The binder covered a surface of a Bacillota hypoxanthine phosphoribosyltransferase made up of an exposed strand, the face of a neighbouring helix and the loops around them. It was a minibinder of 76 residues. All structures and outcomes here were computed, and no experiment supports these judgements of interface quality.

Target sequence: MNANAVGKIIFTAEEIQQKVAETGQIIDADYQGRELVVISVLKGSFYFLADLTRHLTIPLSIDFLSIKAFPDETNKTGVVKFVKDLDLSITGKHVLLVEDVVGTGLTLAYICQHLEAAKPASLKICSLLDNPSERLLTINIDYCCFLMPDQFVVGYGLDYQEKYRNLPYIAAYKREK

Starting binder: DLKEIAREAIEAVLKAIAEDDDDDDDDDTEYIILFPDDGKLFAFRFNLSEDDIDDLEEEAEELLEEVIRQLERESQ

Predicted structure:
Amino acid sequence: MNANAVGKIIFTAEEIQQKVAETGQIIDADYQGRELVVISVLKGSFYFLADLTRHLTIPLSIDFLSIKAFPDETNKTGVVKFVKDLDLSITGKHVLLVEDVVGTGLTLAYICQHLEAAKPASLKICSLLDNPSERLLTINIDYCCFLMPDQFVVGYGLDYQEKYRNLPYIAAYKREK
Amino acid sequence: DLKEIAREAIEAVLKAIAEDDDDDDDDDTEYIILFPDDGKLFAFRFNLSEDDIDDLEEEAEELLEEVIRQLERESQ
Repeated sequence: MNANAVGKIIFTAEEIQQKVAETGQIIDADYQGRELVVISVLKGSFYFLADLTRHLTIPLSIDFLSIKAFPDETNKTGVVKFVKDLDLSITGKHVLLVEDVVGTGLTLAYICQHLEAAKPASLKICSLLDNPSERLLTINIDYCCFLMPDQFVVGYGLDYQEKYRNLPYIAAYKREK
Repeated sequence: DLKEIAREAIEAVLKAIAEDDDDDDDDDTEYIILFPDDGKLFAFRFNLSEDDIDDLEEEAEELLEEVIRQLERESQ
């Protein structure tokens, strides 16, 4: 593992945990008196989901989607393939979709269309990071922890070539072209 | 403009097929092309069999025409 490639810490473990706790408390208050189905897209949001949901006191269920994405180098189109759909029915349920990063919004918008076809009672979006400068679609994000820094990052679920997801912080990563 | 977007989407599908190492032998693979137009999402599903993959140049032309027709209808 090349330790020189992992650089400056952008968000410390303490900053992340504080923001996740605050966000979780807001979500918990917003859904008082209701049940929630929390859905995460594997693999990047795994740690965020785990920490976030431990701050919820309302009744909840957890489910996952698995999607393989083939991004275009121009960042103008995308190709996706569903690997695994939900195990739970969400019809008539309150749903929270949890993401690691929202950039162009293409994959997120498609996932939302997919979930809406099952006619949930509500659907809201929570992201760990948002990068609105990449946005290609009009999208509303209901809960957001941080804005994406202006550099490539790893840690807290975010990876480079499937490495560094388990870092407890988010750090800059220097990619060689 | 619509033709250029559709062509880029088809090229992305062809690249995704080349990169996909899914070992499912059923040969039915559904890919979804995602692209924006005027702030809206357009999503097109299509299935490619293993026979279709062998003739990708001919299939790409048919797919391009179908995507263009769909875009023209939805822009009306």

At the start, the binder's first strand paired with the target's Gly78 and Val80, and its second strand lay against the target's helix at Ala109 and Tyr110. Its first helix covered the target's Phe70 and Val79, with acidic side chains reaching Lys68 and Lys81. Every change below was made in the binder, on the running best.

## Step 1: Both strands and both helices

D20E, I32T, A43P and E59N together gave a better predicted binder, which became the running best. Binder Thr32 kept isoleucine's backbone pairing with target Val80 and its packing on Tyr110, giving up side-chain contact with Val80 but adding a hydrogen bond to Tyr110. Binder Pro43 reached target Gln113 as well as Tyr110. Either may have helped, although binder Glu20 retained only the Lys68 salt bridge and Asn59 made no lasting contact.

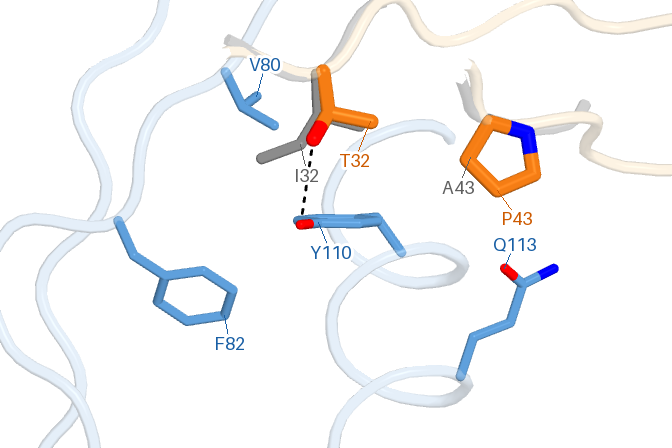
I32T and A43P beside target Val80, Tyr110 and Gln113, with old side chains gray, new ones orange and target residues blue. Here and below, any dashes link polar atoms that lie close in one sampled model; a bond that most other predictions lack is treated as absent in the text.

## Step 2: Positions 5, 31, 34 and 39

I5T, Y31F, L34M and G39L were predicted to impair binding severely, leaving no reliable model of the complex. Binder Leu34 had sat among target Val80, Leu106 and Tyr110, while Gly39 had bonded backbone to backbone with target Thr138. A flexible methionine or a bulkier loop may have disturbed these contacts, but no change was isolated.

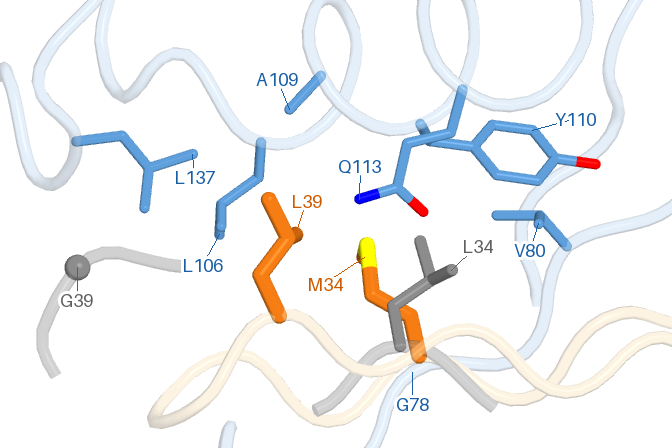
L34M and G39L near target Val80, Leu106, Tyr110 and Leu137.

## Step 3: Positions 23, 34, 36 and 41

With D23E, L34F, P36S and L41I, the binder was much less likely to bind, by the model, and could not be placed with confidence. Binder Pro36 had rested on target Leu106 and Leu136, and Leu41 on Ala109, Tyr110 and Leu137. Reshaping both along with Leu34 plausibly spoiled the fit to this largely nonpolar patch.

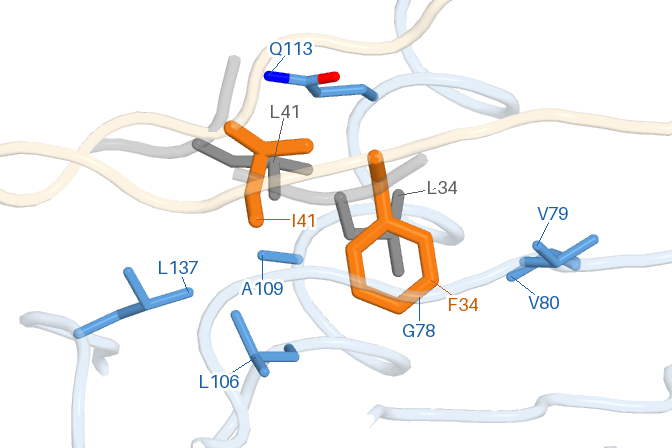
L34F and L41I near target Val80, Leu106, Ala109 and Leu137.

## Step 4: Positions 9, 30, 34 and 40

A9S, E30Q, L34Y and K40R produced a far poorer predicted binder, with no dependable placement. Binder residues 9, 30 and 40 had only grazed the target. Suspicion therefore fell on position 34, where tyrosine's ring and hydroxyl may not have suited the space leucine filled.

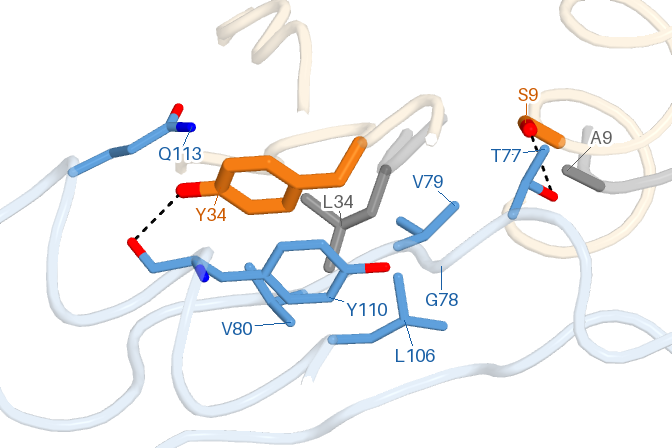
L34Y and A9S near target Thr77, Val79, Val80, Leu106 and Tyr110.

## Step 5: Aliphatic residues in the helices

After V13L and L64V, the modelled interaction got stronger, and both were kept. Binder Val13 had touched target Val79, and the longer leucine also reached Phe70. Since position 64 stayed off the interface, this wider hydrophobic contact was the likelier cause. Binder Ala12 and Phe46 also gained target contacts, while Leu41 slipped off Leu137.

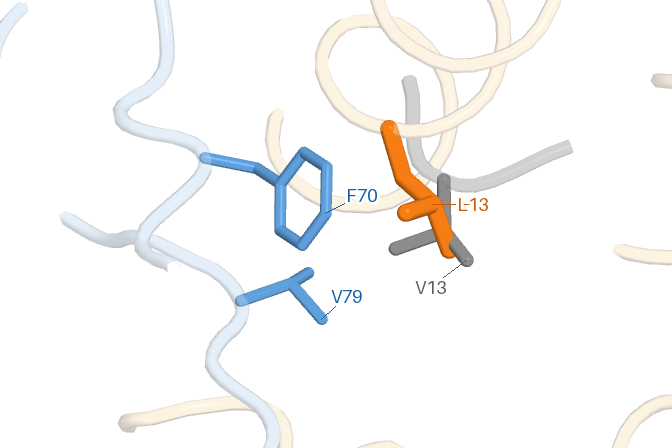
V13L beside target Phe70 and Val79.

## Step 6: Positions 5, 21 and 29

I5L, D21L and T29E were predicted to improve binding and were carried forward. Binder Thr29 had merely leaned on target Lys81, whereas glutamate formed a salt bridge with it, a plausible source of the gain. Binder Leu5 met target Thr77 as isoleucine had, and Leu21 had no stable partner. The second strand lost some contact with target Tyr110 and Gln113.

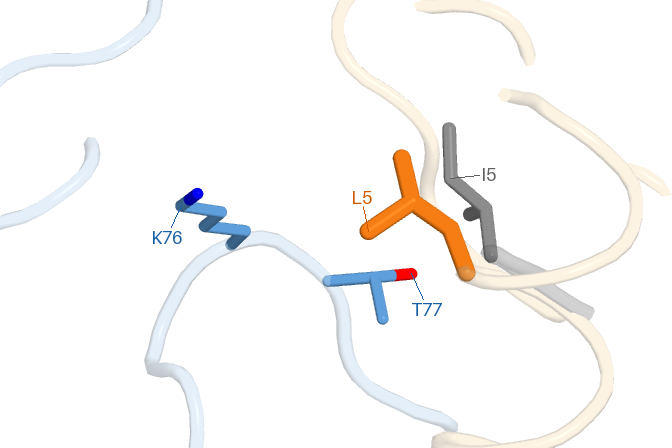
I5L beside target Lys76 and Thr77.

## Step 7: The loop and second strand

G39Q and F46M were predicted to be very harmful, and no credible complex emerged. Binder Phe46 had lain on target Val79, and Gly39 had bonded to the backbone of Thr138. Glycine permits tight approaches and unusual backbone angles, which glutamine may have denied the loop, though the methionine could also have contributed.

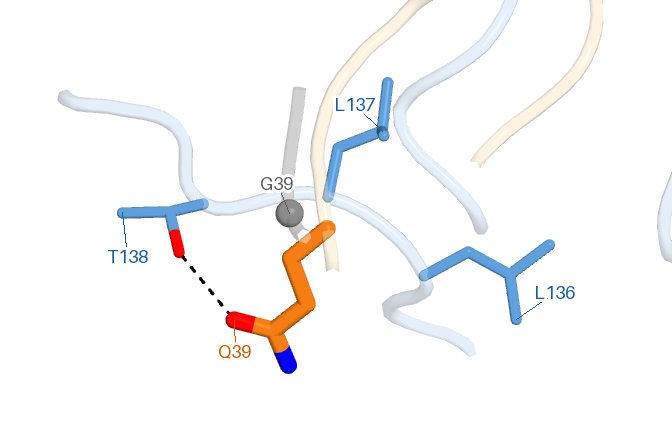
G39Q near target Leu136, Leu137 and Thr138.

## Step 8: The first helix and first strand

The combination of E8R, A9G, Y31F and F35I was more likely to bind, by the model, and became the running best. Binder Glu8 had placed a negative charge near target Asp72. Arginine instead lay against Asp72 and Thr74, probably relieving repulsion. Binder Phe31 held target Val79 and Lys81 but left Phe70, as did Leu13, while Gly9 and Ile35 made only glancing contact. Binder Glu20 now rested on target Phe70 and formed salt bridges with both Lys68 and Lys81, which may also have helped. Y31F was evidently tolerable here, making it a less likely culprit in step 2.

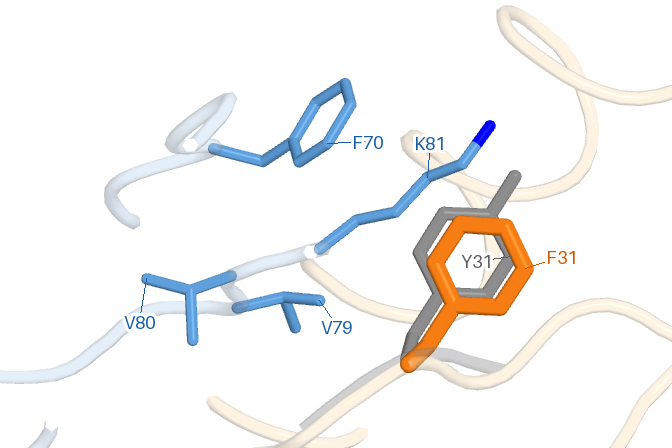
Y31F beside target Phe70, Val79 and Lys81.

## Step 9: The end of the first helix

A16R and E20D made the modelled interaction much weaker. Binder Arg16 still touched target Phe70, as alanine had, but Asp20 lost glutamate's hold on Lys68, Phe70 and Lys81. Aspartate had reached both lysines in the starting design, so length alone was an incomplete explanation. The large, positive arginine nearby may have interfered.

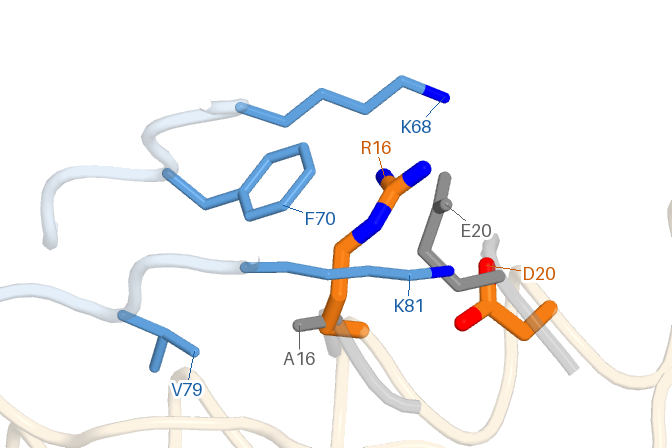
E20D and A16R near target Lys68, Phe70 and Lys81.

## Step 10: Positions 13, 31 and 41

L13F, F31E and L41E yielded a much poorer predicted binder whose position was uncertain. Binder Leu13 and Phe31 had covered target Val79, and Leu41 had covered Ala109, Tyr110 and Leu137. Carboxylates are costly to bury against such surfaces, which probably mattered, and the larger Phe13 may have added crowding.

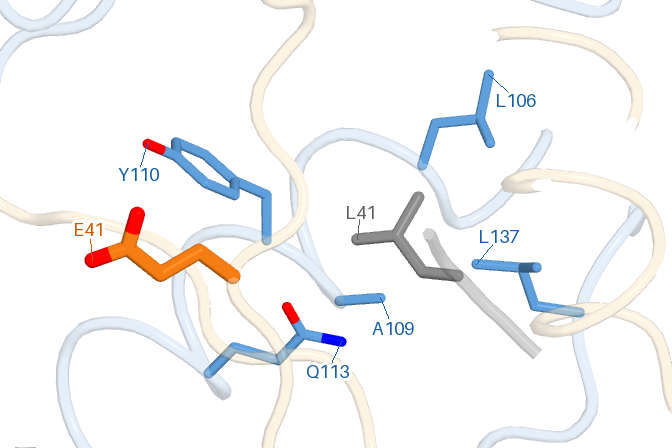
L41E, laid onto the earlier design's pose, near target Ala109, Tyr110 and Leu137.

## Step 11: Acidic residues and the loop

E19V, E20Q, E30D and G39Y were predicted to impair binding greatly, and the model found no convincing arrangement. Binder residues 19 and 30 had been peripheral. Neutral Gln20, however, could not replace the salt bridges to target Lys68 and Lys81, and Tyr39 added bulk to the loop that had met Thr138. Either could have been responsible.

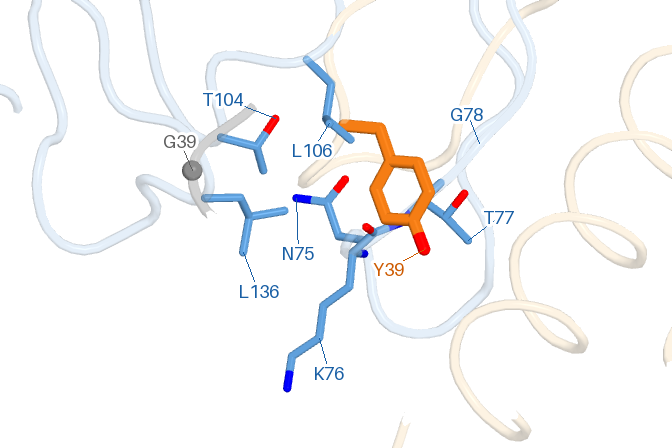
G39Y, laid onto the earlier design's pose, near target Lys76, Thr77, Leu106 and Leu136.

## Step 12: Positions 13, 19, 29 and 45

The modelled interaction became far weaker with L13I, E19D, E29D and R45Q. Binder Ile13 still met target Val79, and Asp29 kept the salt bridge to Lys81, though without glutamate's packing. Positions 19 and 45 had contributed little. The unchanged binder Glu20 lost its grip on target Lys68, Phe70 and Lys81, suggesting an indirect cost that small gains elsewhere did not offset.

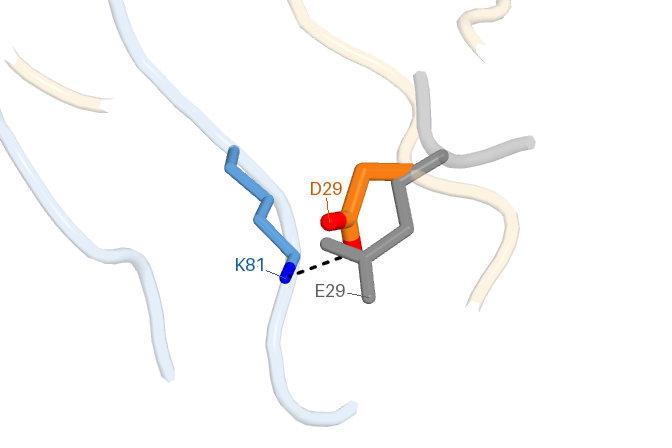
E29D beside target Lys81.

## Step 13: Glutamine substitutions

E20Q, E29Q and L34Q left the binder far less likely to bind, by the model, with no trustworthy placement. The binder lost the charges that had paired with target Lys68 and Lys81, and gained a polar amide where Leu34 had met Val80, Leu106 and Tyr110. Both effects probably hurt, but they could not be separated.

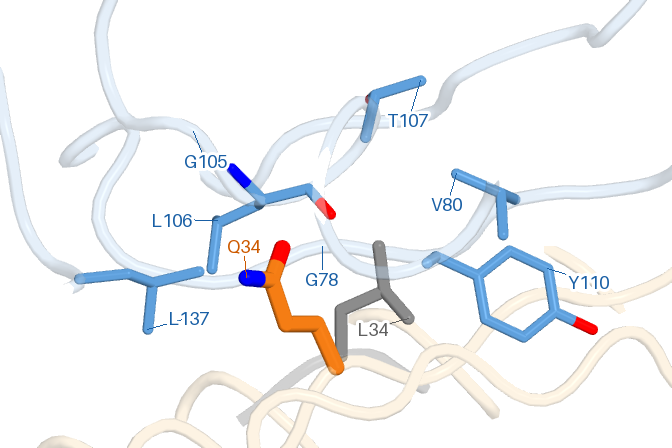
L34Q, laid onto the earlier design's pose, near target Val80, Leu106 and Tyr110.

## Step 14: Charged residues in the helices

K3R and R73E were predicted to be harmless but brought no clear gain, so the running best stood. Neither binder position made lasting contact with the target before or after, which probably explained why even a charge reversal mattered so little.

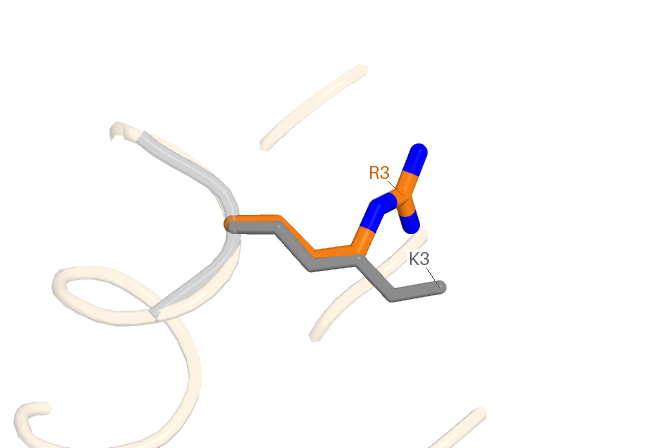
K3R, with no target residue close enough to be drawn.

## Step 15: Positions 16, 19, 39 and 41

A16L, E19Y, G39Y and L41T were predicted to be strongly harmful, and the complex could not be modelled reliably. Larger side chains replaced binder Ala16 and Glu19 beside target Phe70, and the loop again lost its glycine. The smaller, polar Thr41 was also unlikely to cover target Ala109, Tyr110 and Leu137 as leucine had.

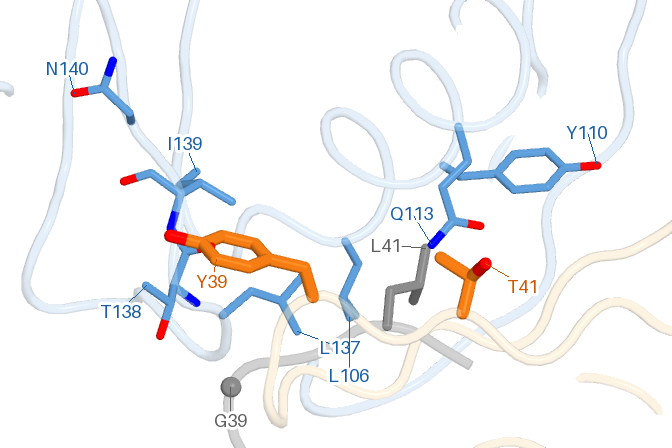
L41T and G39Y, laid onto the earlier design's pose, near target Tyr110, Leu137 and Thr138.

## Step 16: Positions 12, 32, 34 and 39

A12N, T32H, L34Y and G39T gave a far poorer predicted binder with no well-defined complex. Binder Thr32 and Leu34 had both paired with the target's strand and touched Tyr110, so rings at both positions may have crowded that junction. Binder Ala12 had only brushed the target, while replacing Gly39 again put the Thr138 bond at risk.

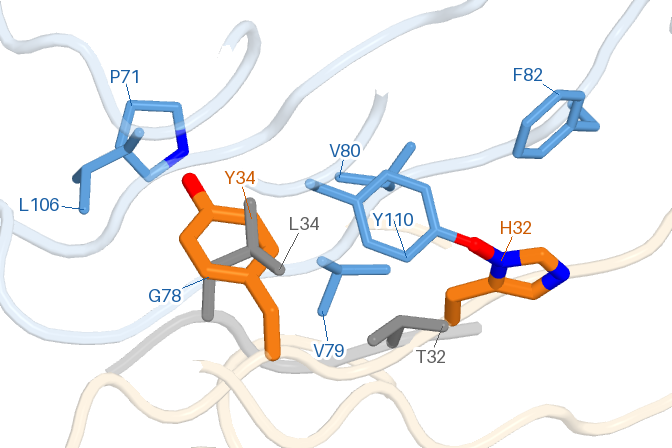
L34Y and T32H near target Gly78, Val80, Leu106 and Tyr110.

## Step 17: Positions 12 and 33 to 35

A12E, I33L, L34A and I35V were predicted to impair binding sharply, again without a reliable placement. Binder Ile33 and Ile35 had touched the target only lightly. Ala34 probably left a gap against target Val80, Leu106 and Tyr110, and binder Glu12 may have been repelled by target Asp72.

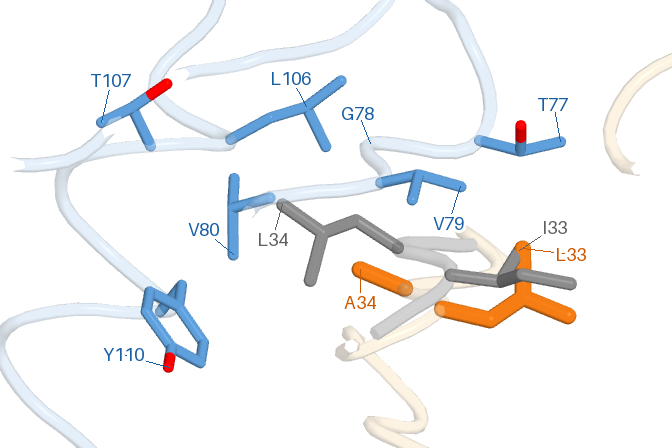
L34A and I33L near target Val79, Val80, Leu106 and Tyr110.

## The final design

The best design was that of step 8, carrying the changes from steps 1, 5, 6 and 8. It was a far better predicted binder than the start, with a confidently modelled interface.

Final binder: DLKELARRGIEALLKAIAEELDDDDDDDEEFTILIPDDGKLFPFRFNLSEDDIDDLEENAEELVEEVIRQLERESQ

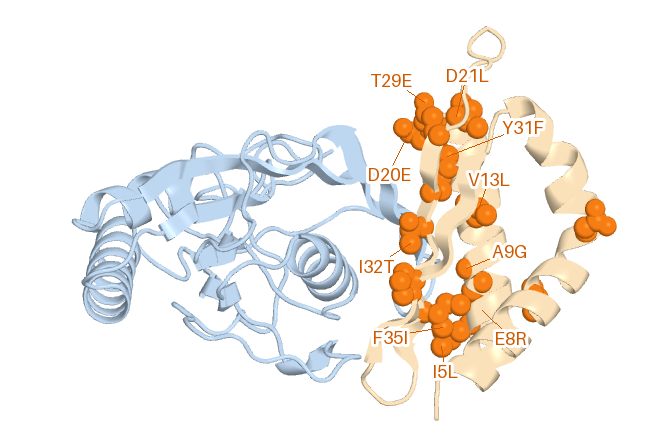
The final complex, with the target pale blue, the binder pale orange and side chains that differ from the start as orange spheres.

## What the target wanted

The predictions favored a binder strand paired with target Gly78 and Val80. Binder Thr32 offered a hydrogen bond to target Tyr110, while Leu34, Pro36, Leu41 and Pro43 covered the patch around Leu106, Tyr110 and Leu137. Binder Gly39 bonded to the backbone of Thr138. Every variant that replaced Leu34, Gly39 or Leu41 was a far poorer predicted binder, though each carried other changes too.

Across the strand, the predictions favored nonpolar side chains at binder positions 13, 16 and 31 over target Val79 and Phe70, glutamates at 20 and 29 facing Lys68 and Lys81, and arginine at 8 beside Asp72. They argued against shortening or neutralising those glutamates, placing acid near Asp72, putting polar groups on the hydrophobic patch, resizing Leu34 or giving position 39 a side chain.